# Shaping a Minibinder Against Cas2

Let's begin with a tryptophan. It sits in a helix of our target, the bacterial CRISPR-associated endonuclease Cas2, and its broad double ring marks one end of a largely helical site. Facing it is a three-helix minibinder of 86 residues. Every structure and outcome we will see is a computed prediction, and none is a laboratory measurement.

Here is the target: MYAIAYDLNTDAAERHGAWAKIARVLESHGFCRQQGSVFYGDENTSAMTCARAVLELYDKYPWFWEVVRDMRMLRISEQDDLLAIVPNRLRLDQQDAA

Here is the starting binder: NASSKSKKKKRKEVEEKLKEFKDYLLKFDSDDDLEKLLRLAEKLLEAIERANDEDNKMYRIFKVLLKAIIPEVKQMIAERKRRAAQ

Structure prediction before any mutation:
């Protein structure tokens, strides 16, 4: 699984409406926004998925390289939702027999 | 000068290989020719490395992406061949 995280020049991004436009392209490639400018794929995303998204941004928006201050591709082999992991001893609905 | 002329030639080669790779990858379906994809990715990476322009943001980004893609495509090719042999 992969994620894309980026940082934009604020003034340039506002002039081009870049925040929404970049997000829309990333979402069209199966990425979901998690935290600000951090977009996570799913277990089917690959480096090729990331490349397709970046190439579309490059092709579609001439301003893209001027607006992007930093962009990172994060290779994530595994992640856990810490709030979804609840030990059985803490799940009171499973103690009903008492 | 010869250095400037060589730099322009390498930049043009990168642009040519990038266009080929981009046009193929943006229309690529999971059943398309993976060996062609691999060849185009490798040729683009080679062109970027020959250009050796560390100050070029686009080259740095594509170099990282290509170095990540190539092993993945090789694995996909090997898997597809393994399934075809069954």

The binder's first helix lies against target Leu55 and its neighbours. Its third helix runs from target Trp65, past Val54 and Ala51, to Ala47 and Tyr2. Each round makes one mutation in the current lead, the best binder so far, and compares the two.

## Round 1: I61T

The I61T variant shows better predicted binding. Binder Ile61, in the third helix, rests against target Trp65, and threonine keeps that contact. Both side chains branch at the beta carbon, but threonine is smaller and carries a hydroxyl. That may suit a partly exposed spot beside the ring, though the contacts alone don't explain the gain. I61T becomes the current lead.

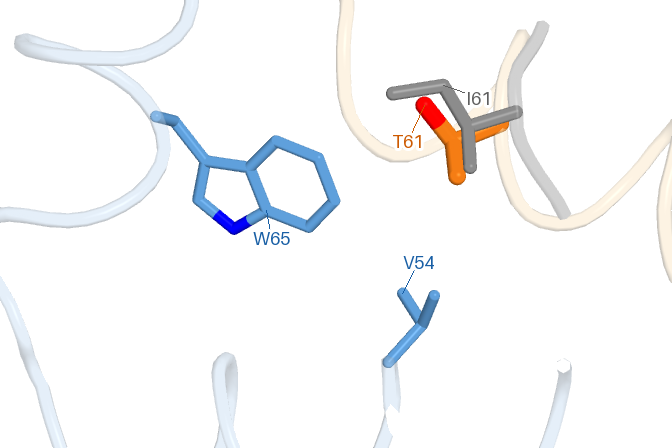
I61T beside target Val54 and Trp65, with the old side chain in gray, the new one in orange and target residues in blue. In every panel, a dashed line is a polar contact in that particular model; a bond that most other predictions lack is treated as absent in the text.

## Round 2: L65R

As a variant of the current lead, L65R is predicted to be a far weaker binder. Binder Leu65, midway along the third helix, nestles among target Cys50, Ala51, Val54 and Met73. With arginine there, the binder can no longer be placed on the target with confidence. Presumably this nonpolar pocket has neither room for the longer chain nor a partner for its charge. Leucine stays.

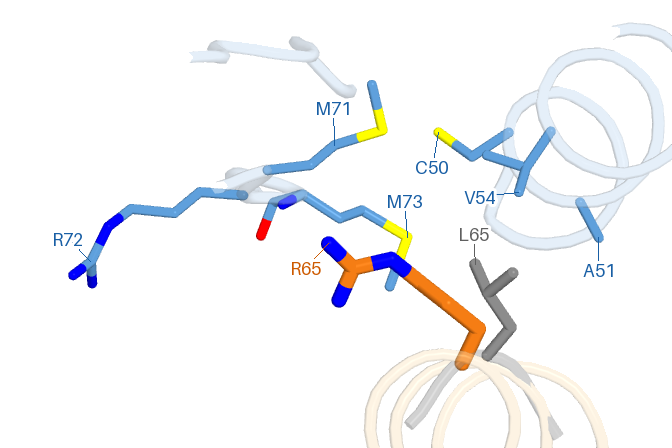
L65R laid onto the earlier design's pose, near target Cys50, Ala51, Val54 and Met73.

## Round 3: L65F

In the presence of L65F, modelled binding appears diminished. Phenylalanine is nonpolar and reaches the same target residues as leucine, but look at the rest of the binder: Leu18 loses target Tyr58, Phe21 loses target Leu55, and Phe62 loses target Trp65. The larger, rigid ring may prop the surfaces apart, so we keep leucine.

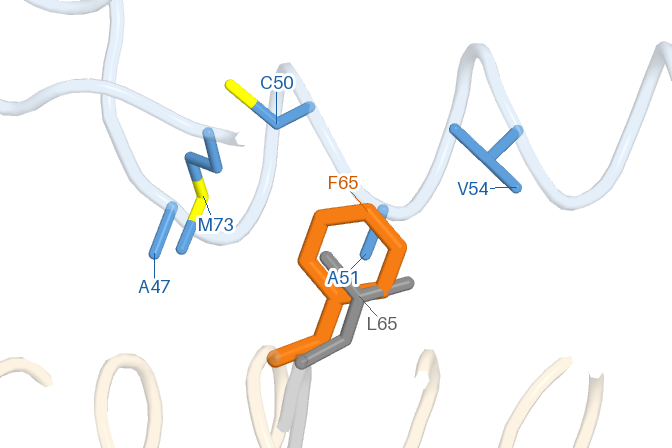
L65F among target Ala47, Cys50, Ala51, Val54 and Met73.

## Round 4: M76I

The M76I variant shows essentially unchanged predicted binding. Binder Met76 lies late in the third helix, against target Met48, and the shorter isoleucine makes no lasting contact. This peripheral interaction seems to contribute little. With nothing gained, the lead stands.

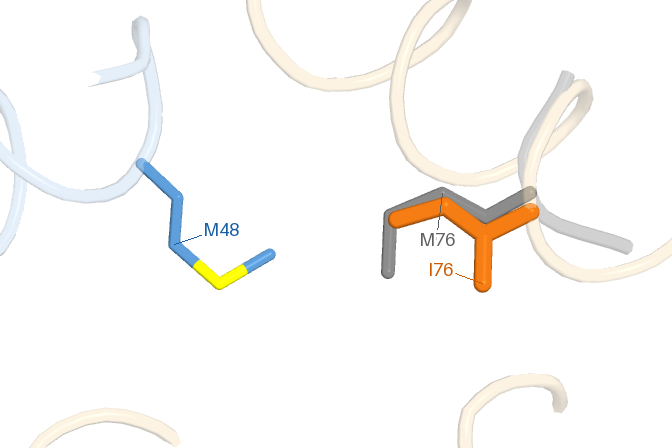
M76I near target Met48.

## Round 5: D55E

D55E is computed to bind about as well as the current lead. Binder position 55 is in the loop before the third helix, and neither aspartate nor glutamate engages the target consistently. The same charge on a slightly longer arm gives the interface little to notice, and the mutation is not kept.

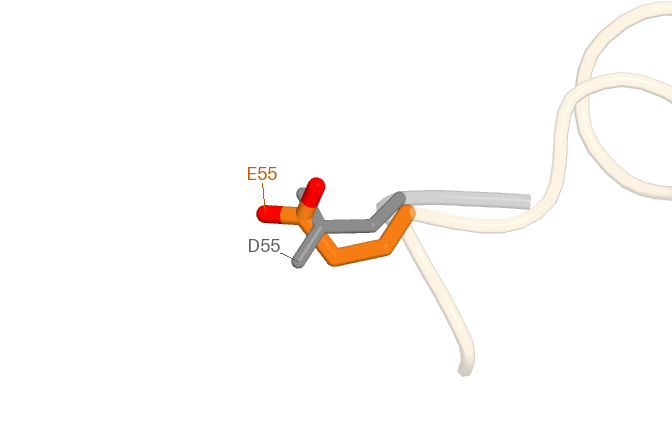
D55E, with no target residue close enough to be drawn.

## Round 6: F62Y

With F62Y, predicted binding appears greatly diminished. Binder Phe62, in the third helix, touches target Leu55, Tyr58 and Trp65, while tyrosine holds only Leu55. The damage spreads: binder Leu18 leaves target Tyr58, Met58 leaves target Trp65, and Lys57 loses its hydrogen bond to that tryptophan's backbone.

All this follows from one added hydroxyl. A buried polar group needs space and a hydrogen-bond partner, and this hydrophobic cluster probably offers neither. Phenylalanine stays.

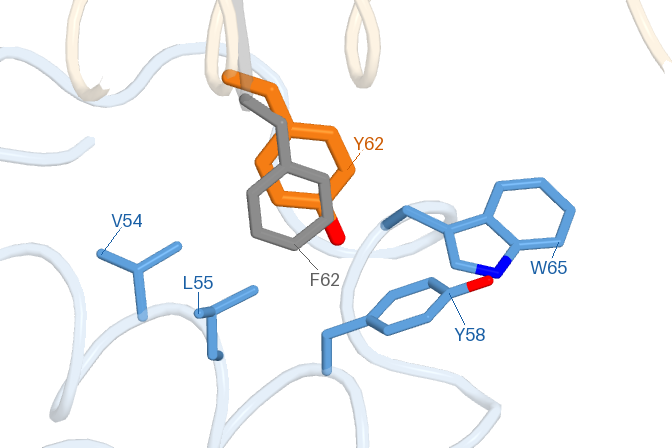
F62Y with target Val54, Leu55, Tyr58 and Trp65.

## Round 7: K22R

The K22R variant shows about the same modelled binding. Binder Lys22, in the first helix, lies along target Leu55 and Asp59 and forms a salt bridge with the aspartate. Arginine sits less snugly against Asp59 but preserves the bridge and the Leu55 contact. Either positive side chain seems to serve, and the lead keeps lysine.

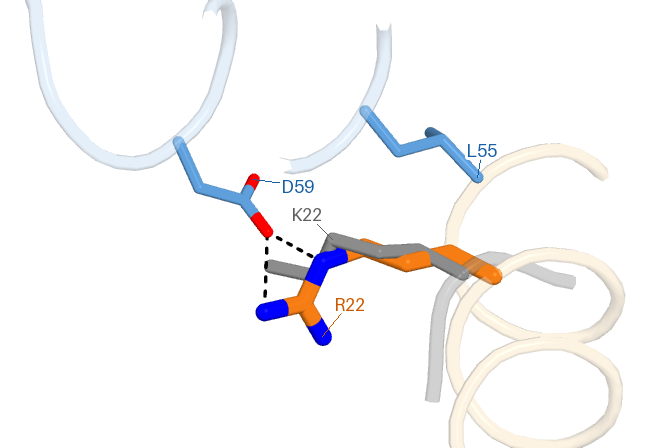
K22R beside target Leu55 and Asp59.

## Round 8: I69V

As a variant of the current lead, I69V is predicted to be a stronger binder. Binder Ile69, in the third helix, meets target Ala47, Met48 and Ala51. Valine, one carbon smaller, keeps Ala47 and Met48 and lets go of Ala51. One turn further on, binder Glu72 picks up contact with target Ser46.

Alanines let a neighbouring helix come close, so trimming the side chain may help this stretch settle. The current lead is now I61T+I69V.

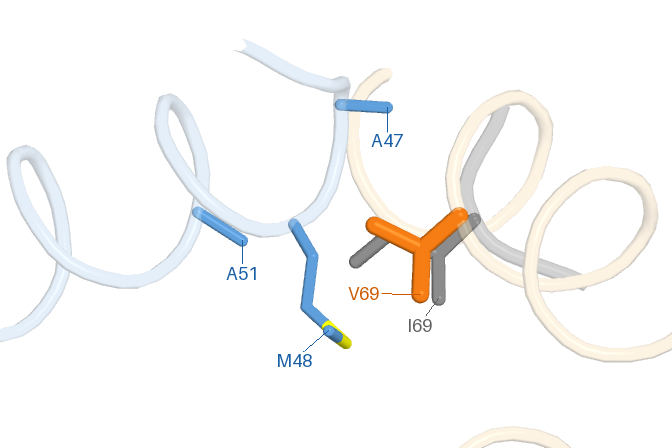
I69V facing target Ala47, Met48 and Ala51.

## Round 9: L18Y

In the presence of L18Y, computed binding appears diminished. Binder Leu18, in the first helix, leans on target Tyr58. Tyrosine keeps that contact and adds target Leu55, but binder Phe62 loses its own hold on Tyr58. The new ring may be crowding a more valuable neighbour, and we keep leucine.

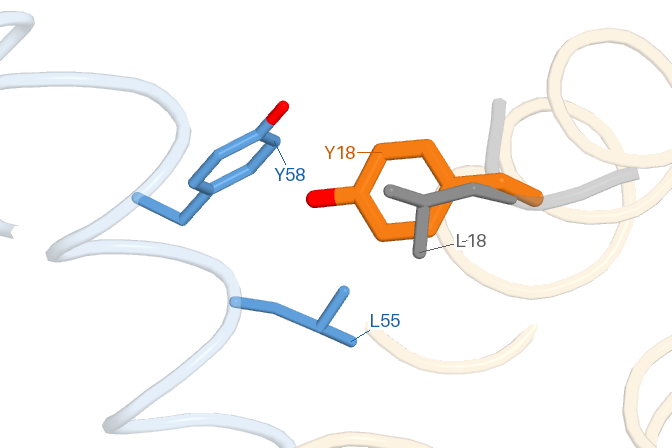
L18Y next to target Leu55 and Tyr58.

## Round 10: L26Y

The L26Y variant shows poorer predicted binding. Binder Leu26, near the end of the first helix, lies against target Arg52. Tyrosine turns instead to target Leu55 and Asp59, touching both and hydrogen-bonding to Asp59 and the Leu55 backbone. Meanwhile, binder Glu72 loses target Ser46.

Why don't the new bonds pay? Perhaps they merely replace bonds to water, while useful contacts are given up. The mutation is dropped.

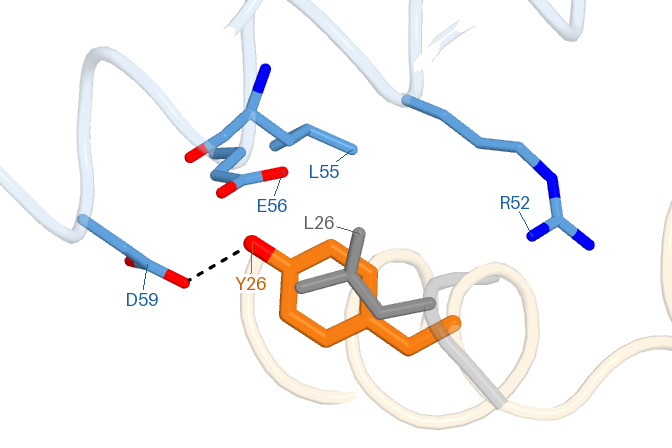
L26Y with target Arg52, Leu55, Glu56 and Asp59.

## Round 11: L65W

L65W is modelled as a far weaker binder than the current lead. Where binder Leu65 reaches target Cys50 and Met73, tryptophan misses both, lying across target Ala51, Val54 and Leu55. Binder Phe62 also loses target Val54 and Tyr58. Arginine, phenylalanine and tryptophan are all larger than leucine and all fare worse, which suggests a pocket with little spare room. Leucine remains.

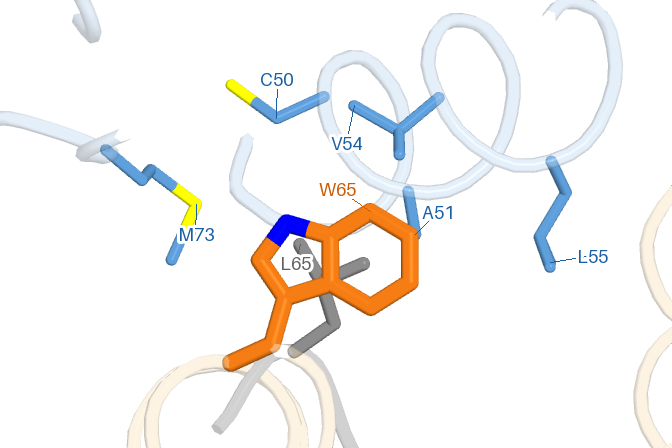
L65W among target Cys50, Ala51, Val54, Leu55 and Met73.

## Round 12: E72S

With E72S, predicted binding appears reduced. Binder Glu72, in the third helix, rests against target Tyr2, Ser46 and Ala47, and hydrogen-bonds to Tyr2 and the Ala47 backbone. That backbone lies at the start of a target helix, where free amide groups typically welcome a carboxylate. Serine, short and uncharged, holds none of these contacts, and binder Phe62 slips from target Val54. Glutamate stays.

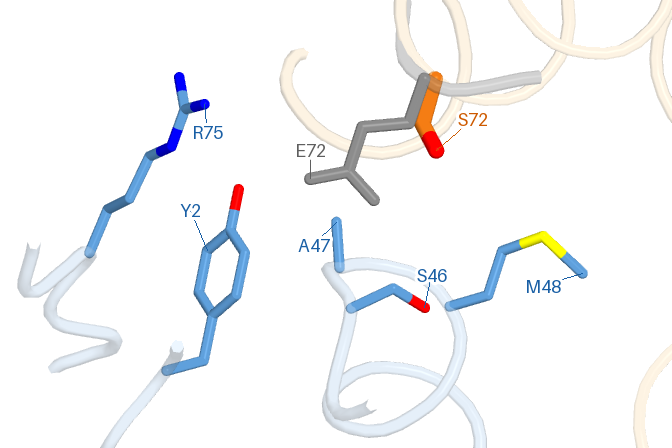
E72S near target Tyr2, Ser46, Ala47, Met48 and Arg75.

## Round 13: E72D

The E72D variant also shows poorer predicted binding. Aspartate keeps the binder's negative charge and the hydrogen bond to the target's Ala47 backbone, but loses the bond to target Tyr2 and the surrounding close contacts. Taken with serine, this suggests that charge alone is insufficient and glutamate's reach matters. The lead is unchanged.

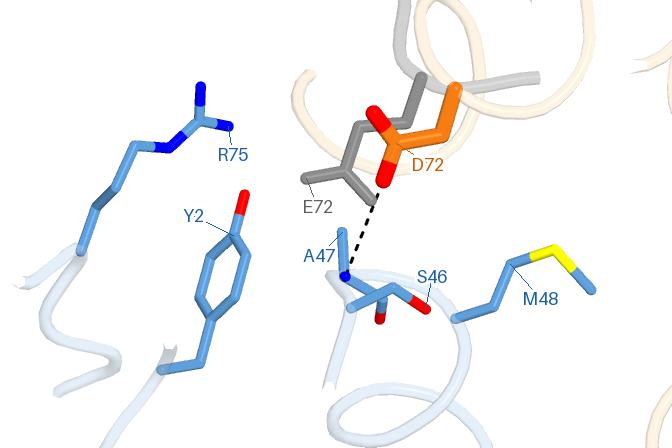
E72D near target Tyr2, Ser46, Ala47, Met48 and Arg75.

## Round 14: K57E

As a variant of the current lead, K57E is predicted to be a much weaker binder. Binder Lys57, early in the third helix, lies along target Trp65 and hydrogen-bonds to the backbone of Trp65 and Val68. Glutamate only grazes the tryptophan.

Lysine can donate hydrogen bonds to backbone carbonyls and a carboxylate cannot, which likely explains the loss. A new bond from binder Glu72 to the target's Met48 backbone does not compensate, so we keep lysine.

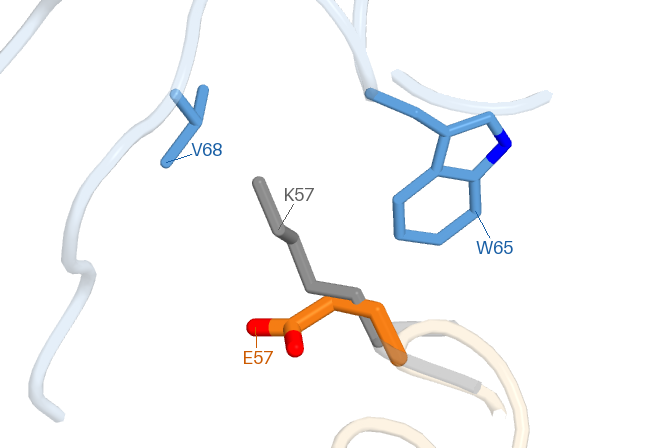
K57E beside target Trp65 and Val68.

## Round 15: V73W

In the presence of V73W, modelled binding appears sharply diminished. Binder Val73, in the third helix, just brushes target Met48. Tryptophan makes full contact, but binder Leu37, in the second helix, loses that same methionine. Binder Phe62 also parts from target Val54, and Glu72 from target Ser46. The bulky ring seems to act as a wedge, and it is not carried forward.

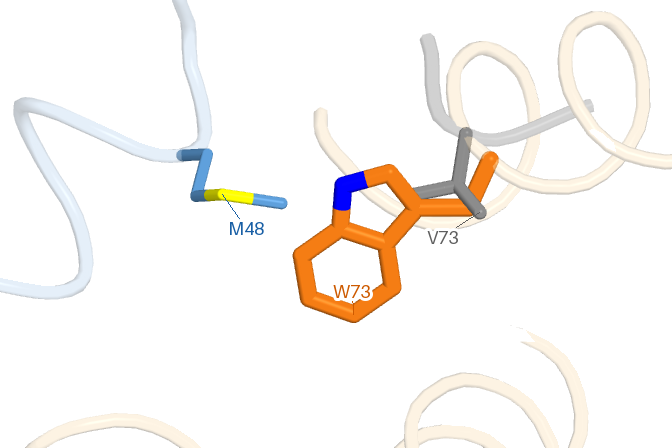
V73W next to target Met48.

## Round 16: F28T

The F28T variant shows roughly unchanged predicted binding. Binder Phe28, in the loop after the first helix, touches target Met48, and its backbone hydrogen-bonds to target Arg52. Threonine keeps neither interaction, and binder Glu72 loses target Ser46. However, binder Ser30 now bonds to Arg52, so the loop may be compensating. The lead stands.

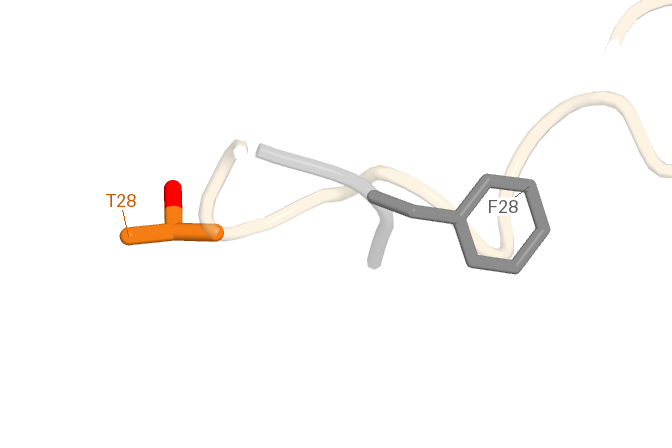
F28T with the old binder laid onto the new pose and no target residue close enough to be drawn.

## Round 17: F62D

F62D is computed to be a far weaker binder than the current lead. Binder Phe62 spans target Val54, Leu55, Tyr58 and Trp65. Aspartate holds none of them, and the binder shifts position. Its Leu18, Phe21 and Lys22 lose contact with target Tyr58, Leu55 and Asp59, respectively. New contacts, from binder Leu26 to target Glu56 and Asp59 and from Glu72 to the target's Met48 backbone, do not make up for this.

As with tyrosine, the likely lesson is that this cluster tolerates polar groups poorly. Phenylalanine is retained.

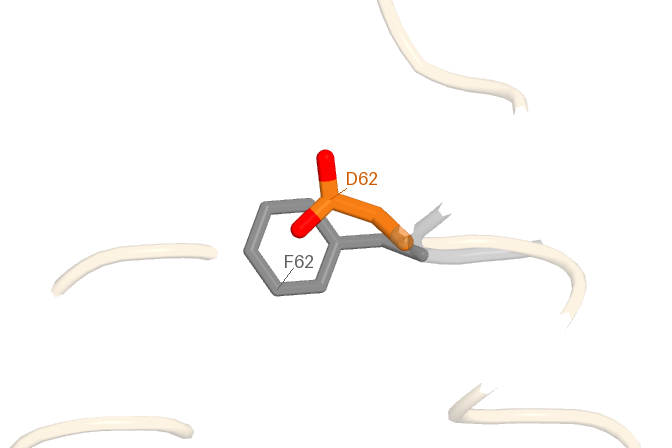
F62D with the old binder laid onto the new pose and no target residue close enough to be drawn.

## Round 18: V64R

With V64R, predicted binding appears unaffected. Binder Val64, in the third helix, only skims target Met73, and arginine does the same. Here the charge can presumably point into water, unlike in the pocket next door at binder position 65. The mutation is not kept.

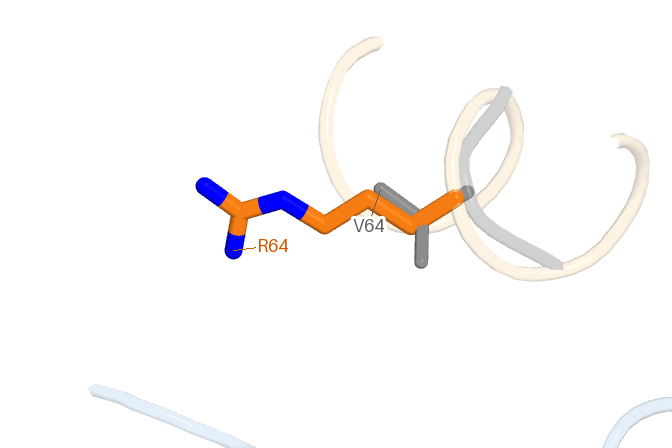
V64R, with no target residue close enough to be drawn.

## What the target asks of a binder

The best design overall is I61T+I69V. It is predicted to bind far better than the starting binder, and its interface is modelled with confidence.

Here is its sequence: NASSKSKKKKRKEVEEKLKEFKDYLLKFDSDDDLEKLLRLAEKLLEAIERANDEDNKMYRTFKVLLKAVIPEVKQMIAERKRRAAQ

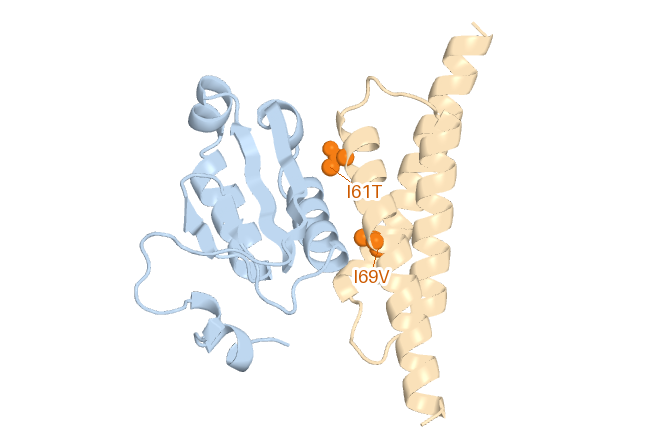
The final complex, with the target in pale blue, the binder in pale orange and the side chains changed from the start as orange spheres.

The predictions favor a closely fitted hydrophobic centre on the binder's third helix: phenylalanine at 62 against target Val54, Leu55, Tyr58 and Trp65, and leucine at 65 among target Cys50, Ala51, Val54 and Met73. On either side they prefer small branched residues, threonine at 61 and valine at 69.

They also favor a polar anchor at each end. Binder Lys57 reaches the target backbone at Trp65 and Val68, and binder Glu72 has the length to bridge target Tyr2 and the Ala47 backbone. On the first helix, leucine is preferred to tyrosine at 18 and 26, and either lysine or arginine at 22 pairs with target Asp59. Binder positions 28, 55, 64 and 76 tolerate the substitutions tried.

What the predictions discourage is polarity at binder position 62, a negative charge at 57, a shorter side chain at 72, and extra bulk at 65 or 73. On this target, a larger side chain that gains a contact often costs its neighbours theirs.